# Nanobody variants against an ABM domain-containing protein

The target is an ABM domain-containing protein from Pseudomonadota, possibly a single domain of it. Its binding site combines a helical surface with part of a strand.

Target sequence: MVIEITNYYALPGSADAVLAQRRHASDIRVQLGLPPGRIFRKLEGDGPDVRWECTFESRAELERDLVARGQSEEFAQARKDMHRLLERFERHIQEAVGHLP

Starting nanobody (VHH, 125 residues): EVQLVESGGGLVQAGGSLRLFCAASGFTFRDYIMAWLRQAPGKRREWVAYIFYAGVKGYADSVRDRFTISRDNAKNTVSLQMNSLKPEDTAIYFCAAINIFQDFNLDDEDDYAHWGQGTQVTVSS

Predicted complex (target, then binder):
């Protein structure tokens, strides 16, 4: 079981726009037949303004999801729109070790 | 220093076969999609095949069932077996890499982080 994590660090004043754009991207995922994932907004402390997470049964399932995204023009446009709002973007791939809530 | 070095190009008769080879160095191989792209005379560069670290792969419709991409993650190599070659397969073939930790579109040349110099494939009638 693997998790993909994307962290979005907004340009000054753009955090609400980043959240809206991430929700739009999750709508596109549903249209492609992909899981929408989970979206988190920063409440307090240092860290990304918005975080998205999605769990996959395997690395191969994540790779198939990346293919579907990488071949969608609508997703490509959403990605370009998002990056105009960002100071920094991170993607991480992690595996579950032990208990998850 | 990142390097992608292609080999195996050449001249072949229609219906023949070639195997392209790409040796990668200078980056963490598992973090990249490896791909072959080609550019025919007077045309835009197009992706031909890609392969992810876990072996998920795909092909452009024009080469499906004729070409096979593979990667050796232990040796940091990628190959493209090209069978049943046609004159329209004539092109410069490039090995290229996409960082999976960035957003990317397979059709966007700007999303490919590393490129080889290319190897010429010529298929005669």
């Amino acid at each position: 079981m693997v998790i993909e994590i994307t962290n979005y660090y907004a340009l000054p004043g753009s955090a609400d726009a980043v959240l809206a754009q991430r929700r739009h991207a999750s709508d596109i995922r549903v249209q492609l037949g992909l899981p929408p994932g989970r979206i988190f907004r920063k409440l307090e402390g240092d860290g990304p303004d918005v975080r998205w997470e999605c769990t996959f049964e395997s690395r191969a399932e994540l790779e198939r999801d990346l293919v579907a995204r990488g071949q969608s023009e609508e997703f490509a446009q959403a990605r370009k729109d998002m990056h105009r709002l960002l100071e920094r973007f991170e993607r991480h791939i992690q595996e579950a070790v032990g208990h998850l809530p | 220093e990142v390097q992608l070095v292609e080999s195996g190009g050449g001249l072949v008769q229609a219906g023949g076969s070639l195997r392209l080879f790409c040796a990668a160095s200078g980056f963490t191989f598992r973090d990249y999609i490896m791909a072959w792209l080609r550019q025919a005379p007077g045309k835009r560069r197009e992706w031909v095949a890609y392969i992810f670290y876990a072996g998920v792969k795909g092909y452009a419709d024009s080469v499906r069932d004729r070409f096979t991409i593979s990667r050796d993650n232990a040796k940091n190599t990628v190959s493209l077996q090209m069978n049943s070659l046609k004159p329209e397969d004539t092109a410069i073939y490039f090995c290229a890499a996409i960082n999976i930790f960035q957003d990317f579109n397979l059709d966007d040349e700007d999303d490919y982080a590393h490129w080889g110099q290319g190897t010429q494939v010529t298929v005669s009638s």

Numbering is sequential along each chain and follows no antibody scheme. The helical part of the site runs from target Arg59 to His83, with a loop at Ser72, and the strand contributes Phe89 and Arg91 to Ile93. The binder's CDR2 starts out against target Arg59 to Val67, while CDR3 spans the helices and the strand.

All structures and binding effects described here are computed predictions, and none is a measurement. Each mutant is made from the running best and compared with it.

## The helical face and the strand

Introduce A54M+F101N and what you get is a large decline in predicted binding. In CDR2, Ala54 fits against target Arg59 and Ala60, whereas the longer methionine leaves Ala60 and lies against Arg59 and Glu63. In CDR3, Phe101 covers target Arg91, His92 and Ile93, a stretch that asparagine hardly reaches. Either added bulk at 54 or a polar group at 101 could be responsible. The starting design remains the running best.

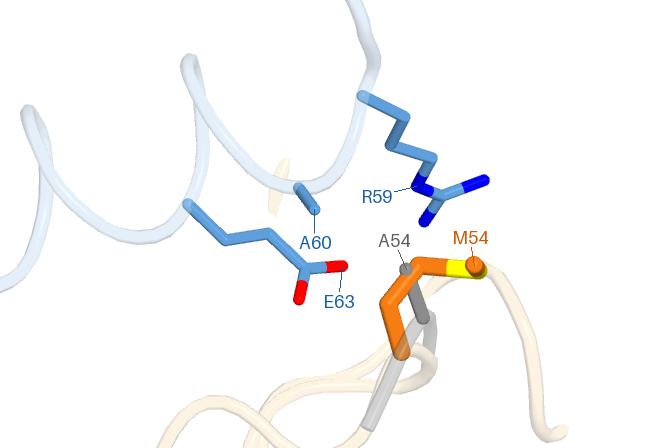
A54M beside target Arg59, Ala60 and Glu63, with the old side chain in gray, the new one in orange and target residues in blue. In every panel, a dashed line is a polar contact in that particular model; some don't hold up in repeat predictions, and the text doesn't count them.

If the binder takes on Y50I+N105E+L106F, its engagement with the target is predicted to be enhanced. Asn105 in CDR3 only grazes the target, but glutamate rests against target Ala76 and forms a salt bridge with Arg79. Phe106 lies against target Gly70, where leucine makes a backbone hydrogen bond. In CDR2, Ile50 gives up most of tyrosine's contact with target Val67. The CDR3 swaps seem the likelier source of the gain, though none is isolated, and all three carry forward.

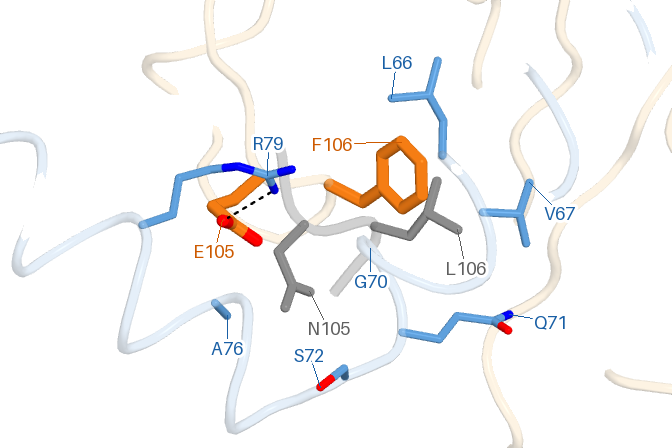
N105E and L106F with target Leu66, Val67, Gly70 to Ser72, Ala76 and Arg79.

In the prediction, it seems that the R30L+Q102D+F104Y mutant binds far less strongly than the running best. Leu30 in CDR1 removes a positive charge near target Arg59, and Asp102 keeps the backbone hydrogen bond to target Arg91. Tyr104, however, loses the backbone hydrogen bond that Phe104 makes to target Arg79, and binder Phe101 loses its backbone pairing with target Arg91. A shifted CDR3 may outweigh any relief of charge repulsion.

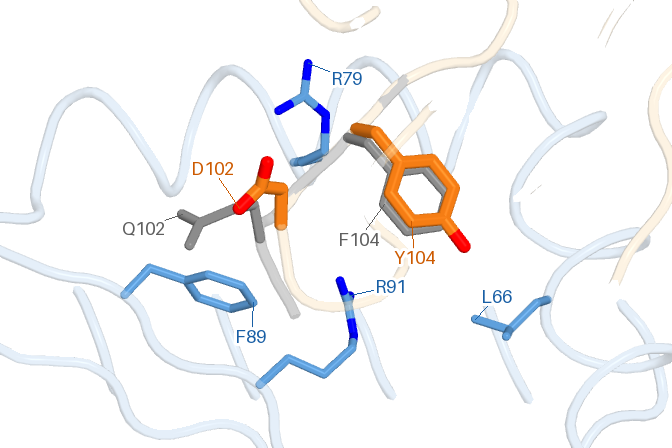
F104Y and Q102D with target Leu66, Arg79, Phe89 and Arg91.

The F52Y+G58D+Q102Y mutant is predicted to be a weaker binder than the running best. Tyr52 touches the same target residues as phenylalanine (Glu63, Leu66 and Val67), and Tyr102 keeps the backbone bond to target Arg91. Asp58, replacing a CDR2 glycine that scarcely reaches the helix, meets target Val67 and hydrogen-bonds to Gln71. Binder Phe106 does come off target Gly70, but the contacts give no clear explanation.

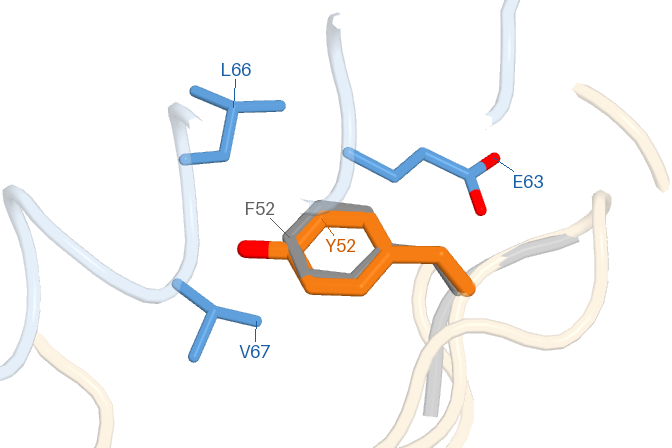
F52Y with target Glu63, Leu66 and Val67.

In the event of F101G, predicted affinity stays about where it is. Removing the ring ends this residue's contact with target Ile93, but the backbone pairing with target Arg91 survives, and binder Ile100 now meets Ile93. This suggests that the main chain does much of the work here. The running best keeps Phe101.

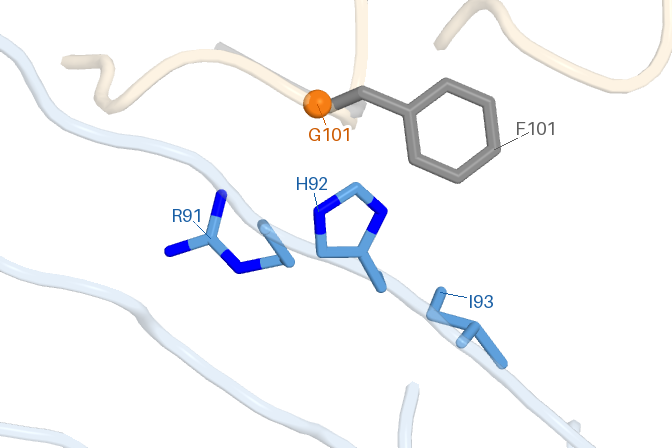
F101G with target Arg91, His92 and Ile93.

## CDR2 around target Glu63

The binder is changed by V56G, and what follows for modelled binding is essentially no net effect. Valine sits against target Ala60, Glu63 and Arg64. Glycine gives up that contact, while the binder backbone at 55 and 56 gains hydrogen bonds to target Glu63. A more flexible loop may make up for the missing side chain. Val56 stays.

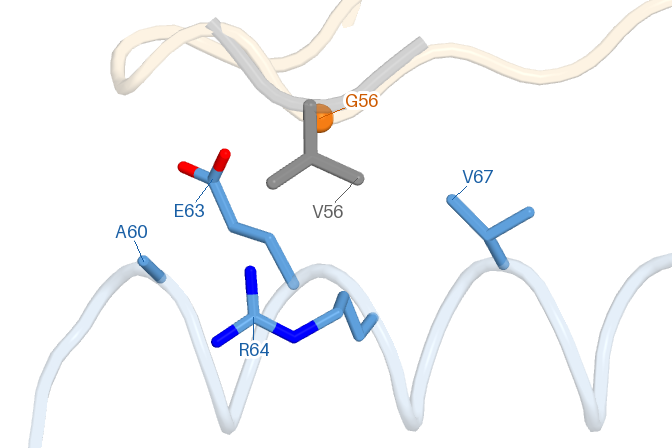
V56G with target Ala60, Glu63, Arg64 and Val67.

Introduce Y53M and what you get is no real shift in predicted binding. Tyr53 holds target Glu63 through a backbone hydrogen bond, and methionine does the same. The aromatic ring therefore looks dispensable, although the swap is not carried forward.

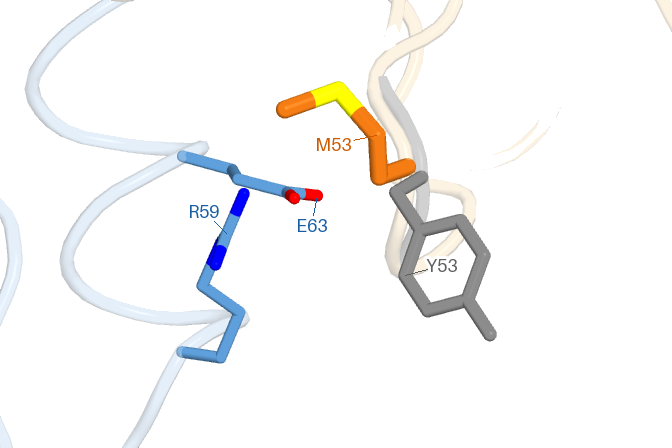
Y53M with target Arg59 and Glu63.

## Both loops along the helices

If the binder takes on F101D+F104E+E105Y, its engagement is expected to be severely impaired. Asp101 loses phenylalanine's contact with target Ile93, and Glu104 loses the backbone bond to target Arg79. Tyr105 lies against target Glu73 and Ala76 but gives up the salt bridge to Arg79. Binder Asp103 also comes away from target His83 and Phe89. Replacing two rings with carboxylates near an existing aspartate plausibly unsettles the loop.

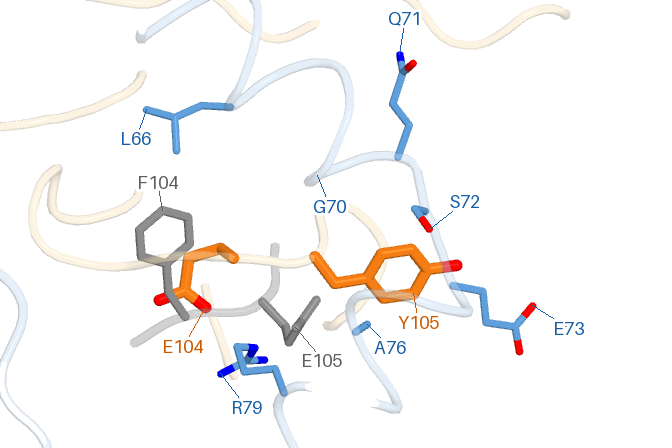
E105Y and F104E with target Leu66, Gly70 to Glu73, Ala76 and Arg79.

It seems that the V56T+F106L mutant, as modelled, binds much less strongly than the running best. Threonine resembles valine in shape and adds hydrogen bonding to target Glu63, but loses contact with Ala60. Leu106 still touches target Gly70, while binder Phe101 loses its backbone pairing with target Arg91. The cost may lie in partly burying a hydroxyl, in losing the broad ring at 106, or in both.

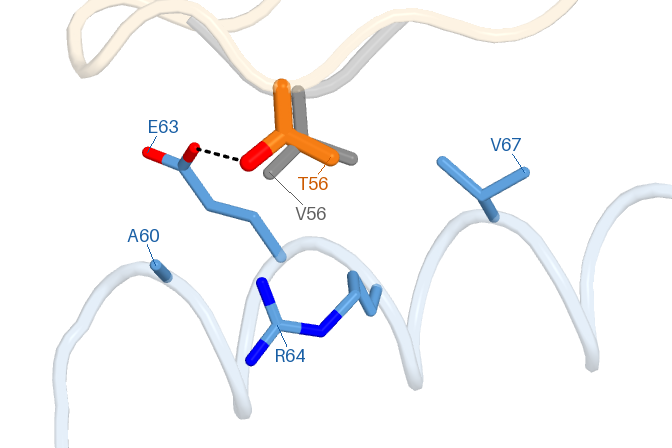
V56T with target Ala60, Glu63, Arg64 and Val67.

The V56Y mutant is computed to be a far weaker binder than the running best. Tyrosine keeps contact with target Glu63 and Arg64, trades Ala60 for Val67 and adds a backbone bond to Glu63. These contacts alone do not explain so large a drop. Since glycine is tolerated here, a reasonable inference is that the ring is too bulky to sit comfortably against the helix.

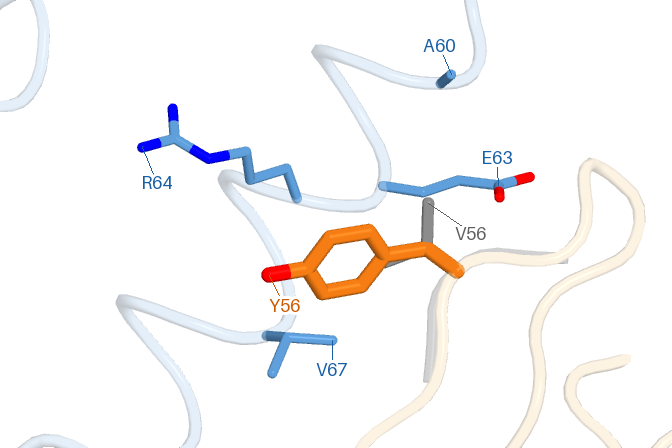
V56Y with target Ala60, Glu63, Arg64 and Val67.

In the event of Y53V+A54S, affinity is expected to stay roughly put. Val53 loses the backbone bond to target Glu63 and only brushes the helix. Ser54 gives up alanine's contact with target Ala60, but keeps its backbone bond to Glu63 and adds another through the hydroxyl. The gains and losses may cancel, and neither swap is kept.

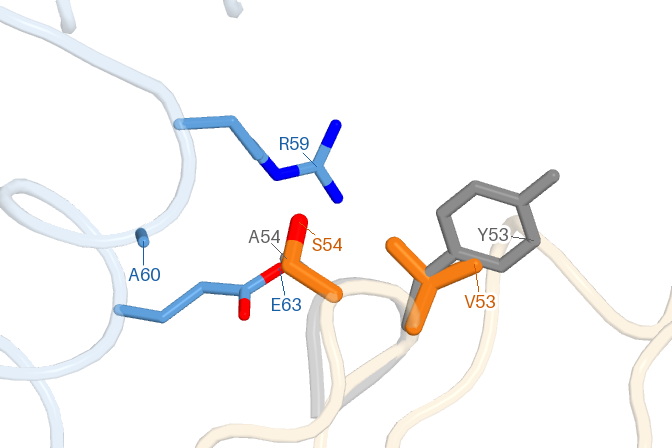
A54S and Y53V with target Arg59, Ala60 and Glu63.

## CDR3 between target Leu66 and Arg79

The binder is changed by F104L, and what follows is a large impairment of predicted binding. Leucine retains the backbone bond to target Arg79 and even touches Leu66, but binder Phe101 loses its backbone pairing with target Arg91. The contacts do not account well for the drop. The flat ring may support the shape of CDR3 in a way that a branched hydrophobic side chain cannot.

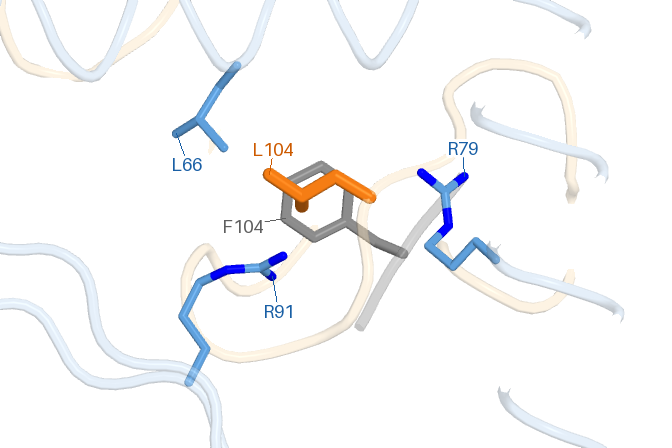
F104L with target Leu66, Arg79 and Arg91.

Introduce E105F and what you get is an improvement in predicted binding. Glutamate's salt bridge to target Arg79 disappears, and the ring instead spreads over target Gly70, Gln71, Ser72, Glu73 and Ala76. Its neighbours settle in too, with binder Phe104 meeting target Leu66 and Gly70, and binder Phe106 meeting target Val67. Covering this turn between helices appears to be worth more than the charge pair. This mutant becomes the running best.

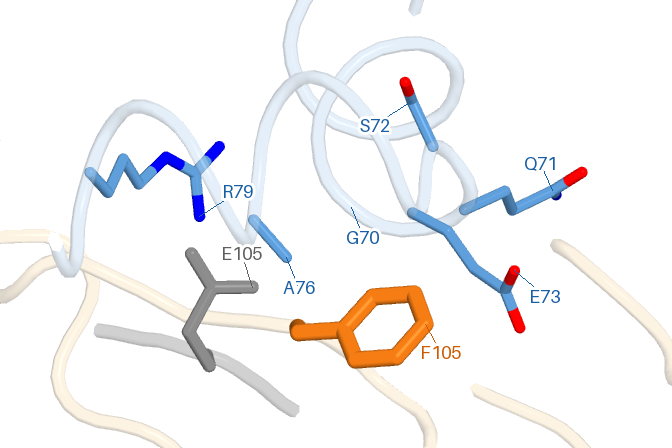
E105F with target Gly70 to Glu73, Ala76 and Arg79.

## The surface around target Val67 and Gln71

If the binder takes on V56Y+F106S, its engagement is predicted to be greatly impaired. In the running best, Val56 rests against target Ala60, Glu63 and Arg64, while binder Phe106 covers target Val67, Gly70 and Gln71 and pairs with the Gly70 backbone. The mutant cannot be placed reliably on the target, so its contacts are unknown. Tyr56 is harmful by itself in the earlier background, which leaves the contribution of Ser106 uncertain.

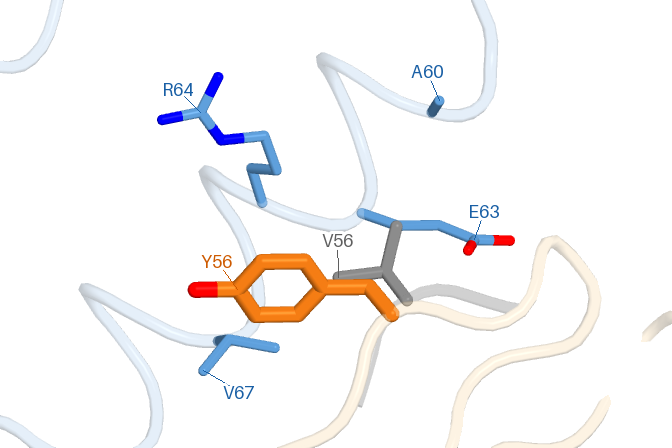
V56Y shown with target Ala60, Glu63, Arg64 and Val67.

It seems from the prediction that the I50Y+F52A mutant binds more strongly than the running best. Ile50 hardly reaches target Val67, whereas tyrosine lies against it and hydrogen-bonds to Gln71. Ala52 keeps contact with target Glu63 but gives up Leu66 and Val67. Nearby, binder Tyr53 meets target Arg59, binder Ala54 meets target Ala60, and binder Arg30 gains a backbone bond to target Arg59. Less bulk at 52 may let CDR2 settle while Tyr50 holds the helix, but the effects are not separated. Both swaps carry forward.

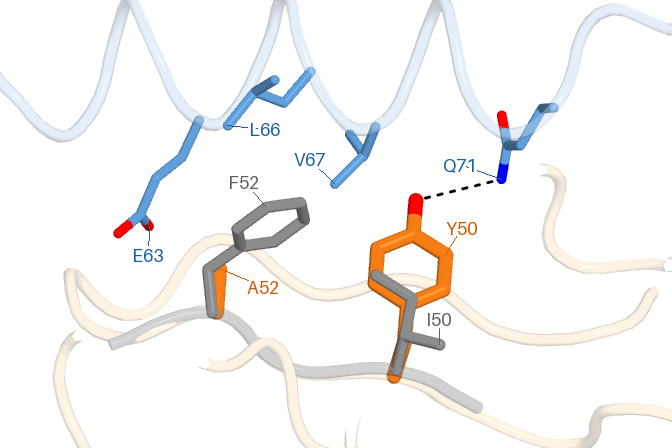
F52A and I50Y with target Glu63, Leu66, Val67 and Gln71.

The V56M+F105L+D108L mutant is modelled as a much weaker binder than the running best. Met56 loses valine's contact with target Ala60. Leu105 still touches target Ser72, Glu73 and Ala76 but no longer Gln71, which also loses its hydrogen bond with binder Tyr50. In CDR3, Leu108 cannot replace aspartate's salt bridge to target Lys80. Each swap removes something, so all may contribute.

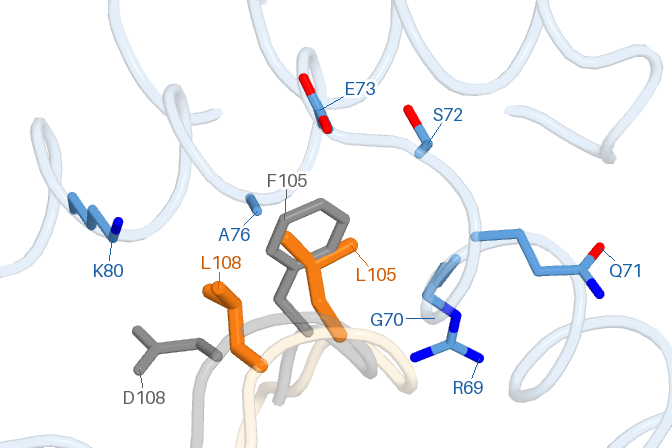
F105L and D108L with target Arg69 to Glu73, Ala76 and Lys80.

In the event of Y50T+I100N, predicted affinity decreases sharply. The short Thr50 makes no lasting contact, forfeiting tyrosine's hold on target Val67 and Gln71. Asn100 exchanges isoleucine's hydrophobic contact with target Leu66 for a backbone bond to Arg91. Binder Ala54 also lifts off target Arg59 and Ala60. The new backbone bonding here and in CDR2 apparently cannot make up for the lost coverage of the helix.

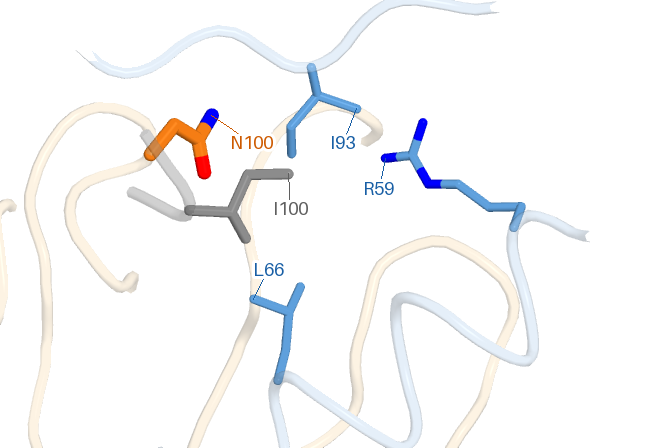
I100N with target Arg59, Leu66 and Ile93.

## The whole interface

The best design overall is the running best after I50Y+F52A, and it is predicted to bind far better than the start, with a confidently modelled interface. Because position 50 returns to tyrosine, its net change is F52A+N105F+L106F.

Final sequence: EVQLVESGGGLVQAGGSLRLFCAASGFTFRDYIMAWLRQAPGKRREWVAYIAYAGVKGYADSVRDRFTISRDNAKNTVSLQMNSLKPEDTAIYFCAAINIFQDFFFDDEDDYAHWGQGTQVTVSS

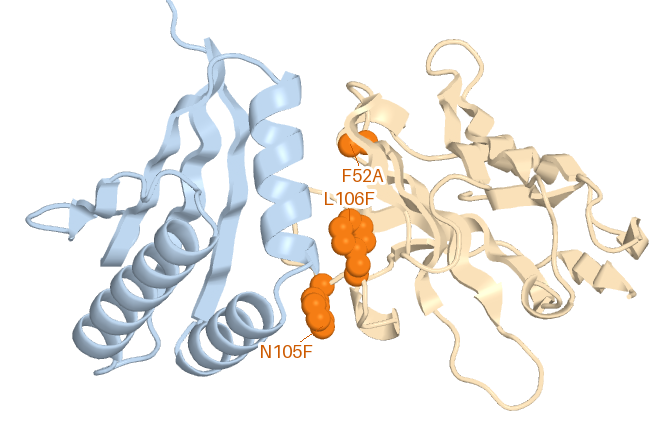
The whole final complex, with the target in pale blue, the binder in pale orange and side chains that differ from the start as orange spheres.

In CDR3, the predictions favor phenylalanines at 104, 105 and 106, covering the target from Val67 to Ala76. Single swaps support the rings at 104 and 105, while the evidence at 106 comes only from combinations. Acidic residues flank this patch, with binder Asp103 meeting target Arg79, His83 and Arg91, and binder Asp108 pairing with target Lys80, though neither is tested alone. Along the strand, binder 102 bonds through its backbone and 101 can do without its ring.

In CDR2, the predictions favor Tyr50 reaching target Val67 and Gln71, paired with alanine at 52, and compact residues at 54 and 56 against target Arg59 to Arg64. Binder position 53 is comparatively permissive.

The clearest things to avoid are a bulky ring at 56 and the loss of Phe104. Asparagine or aspartate at 101, asparagine at 100 and threonine at 50 also merit caution, although they appear only in combined mutants. Extra hydrogen bonds alone are a poor guide here, as the predictions tend to favor a compact CDR2 and broad aromatic coverage from CDR3.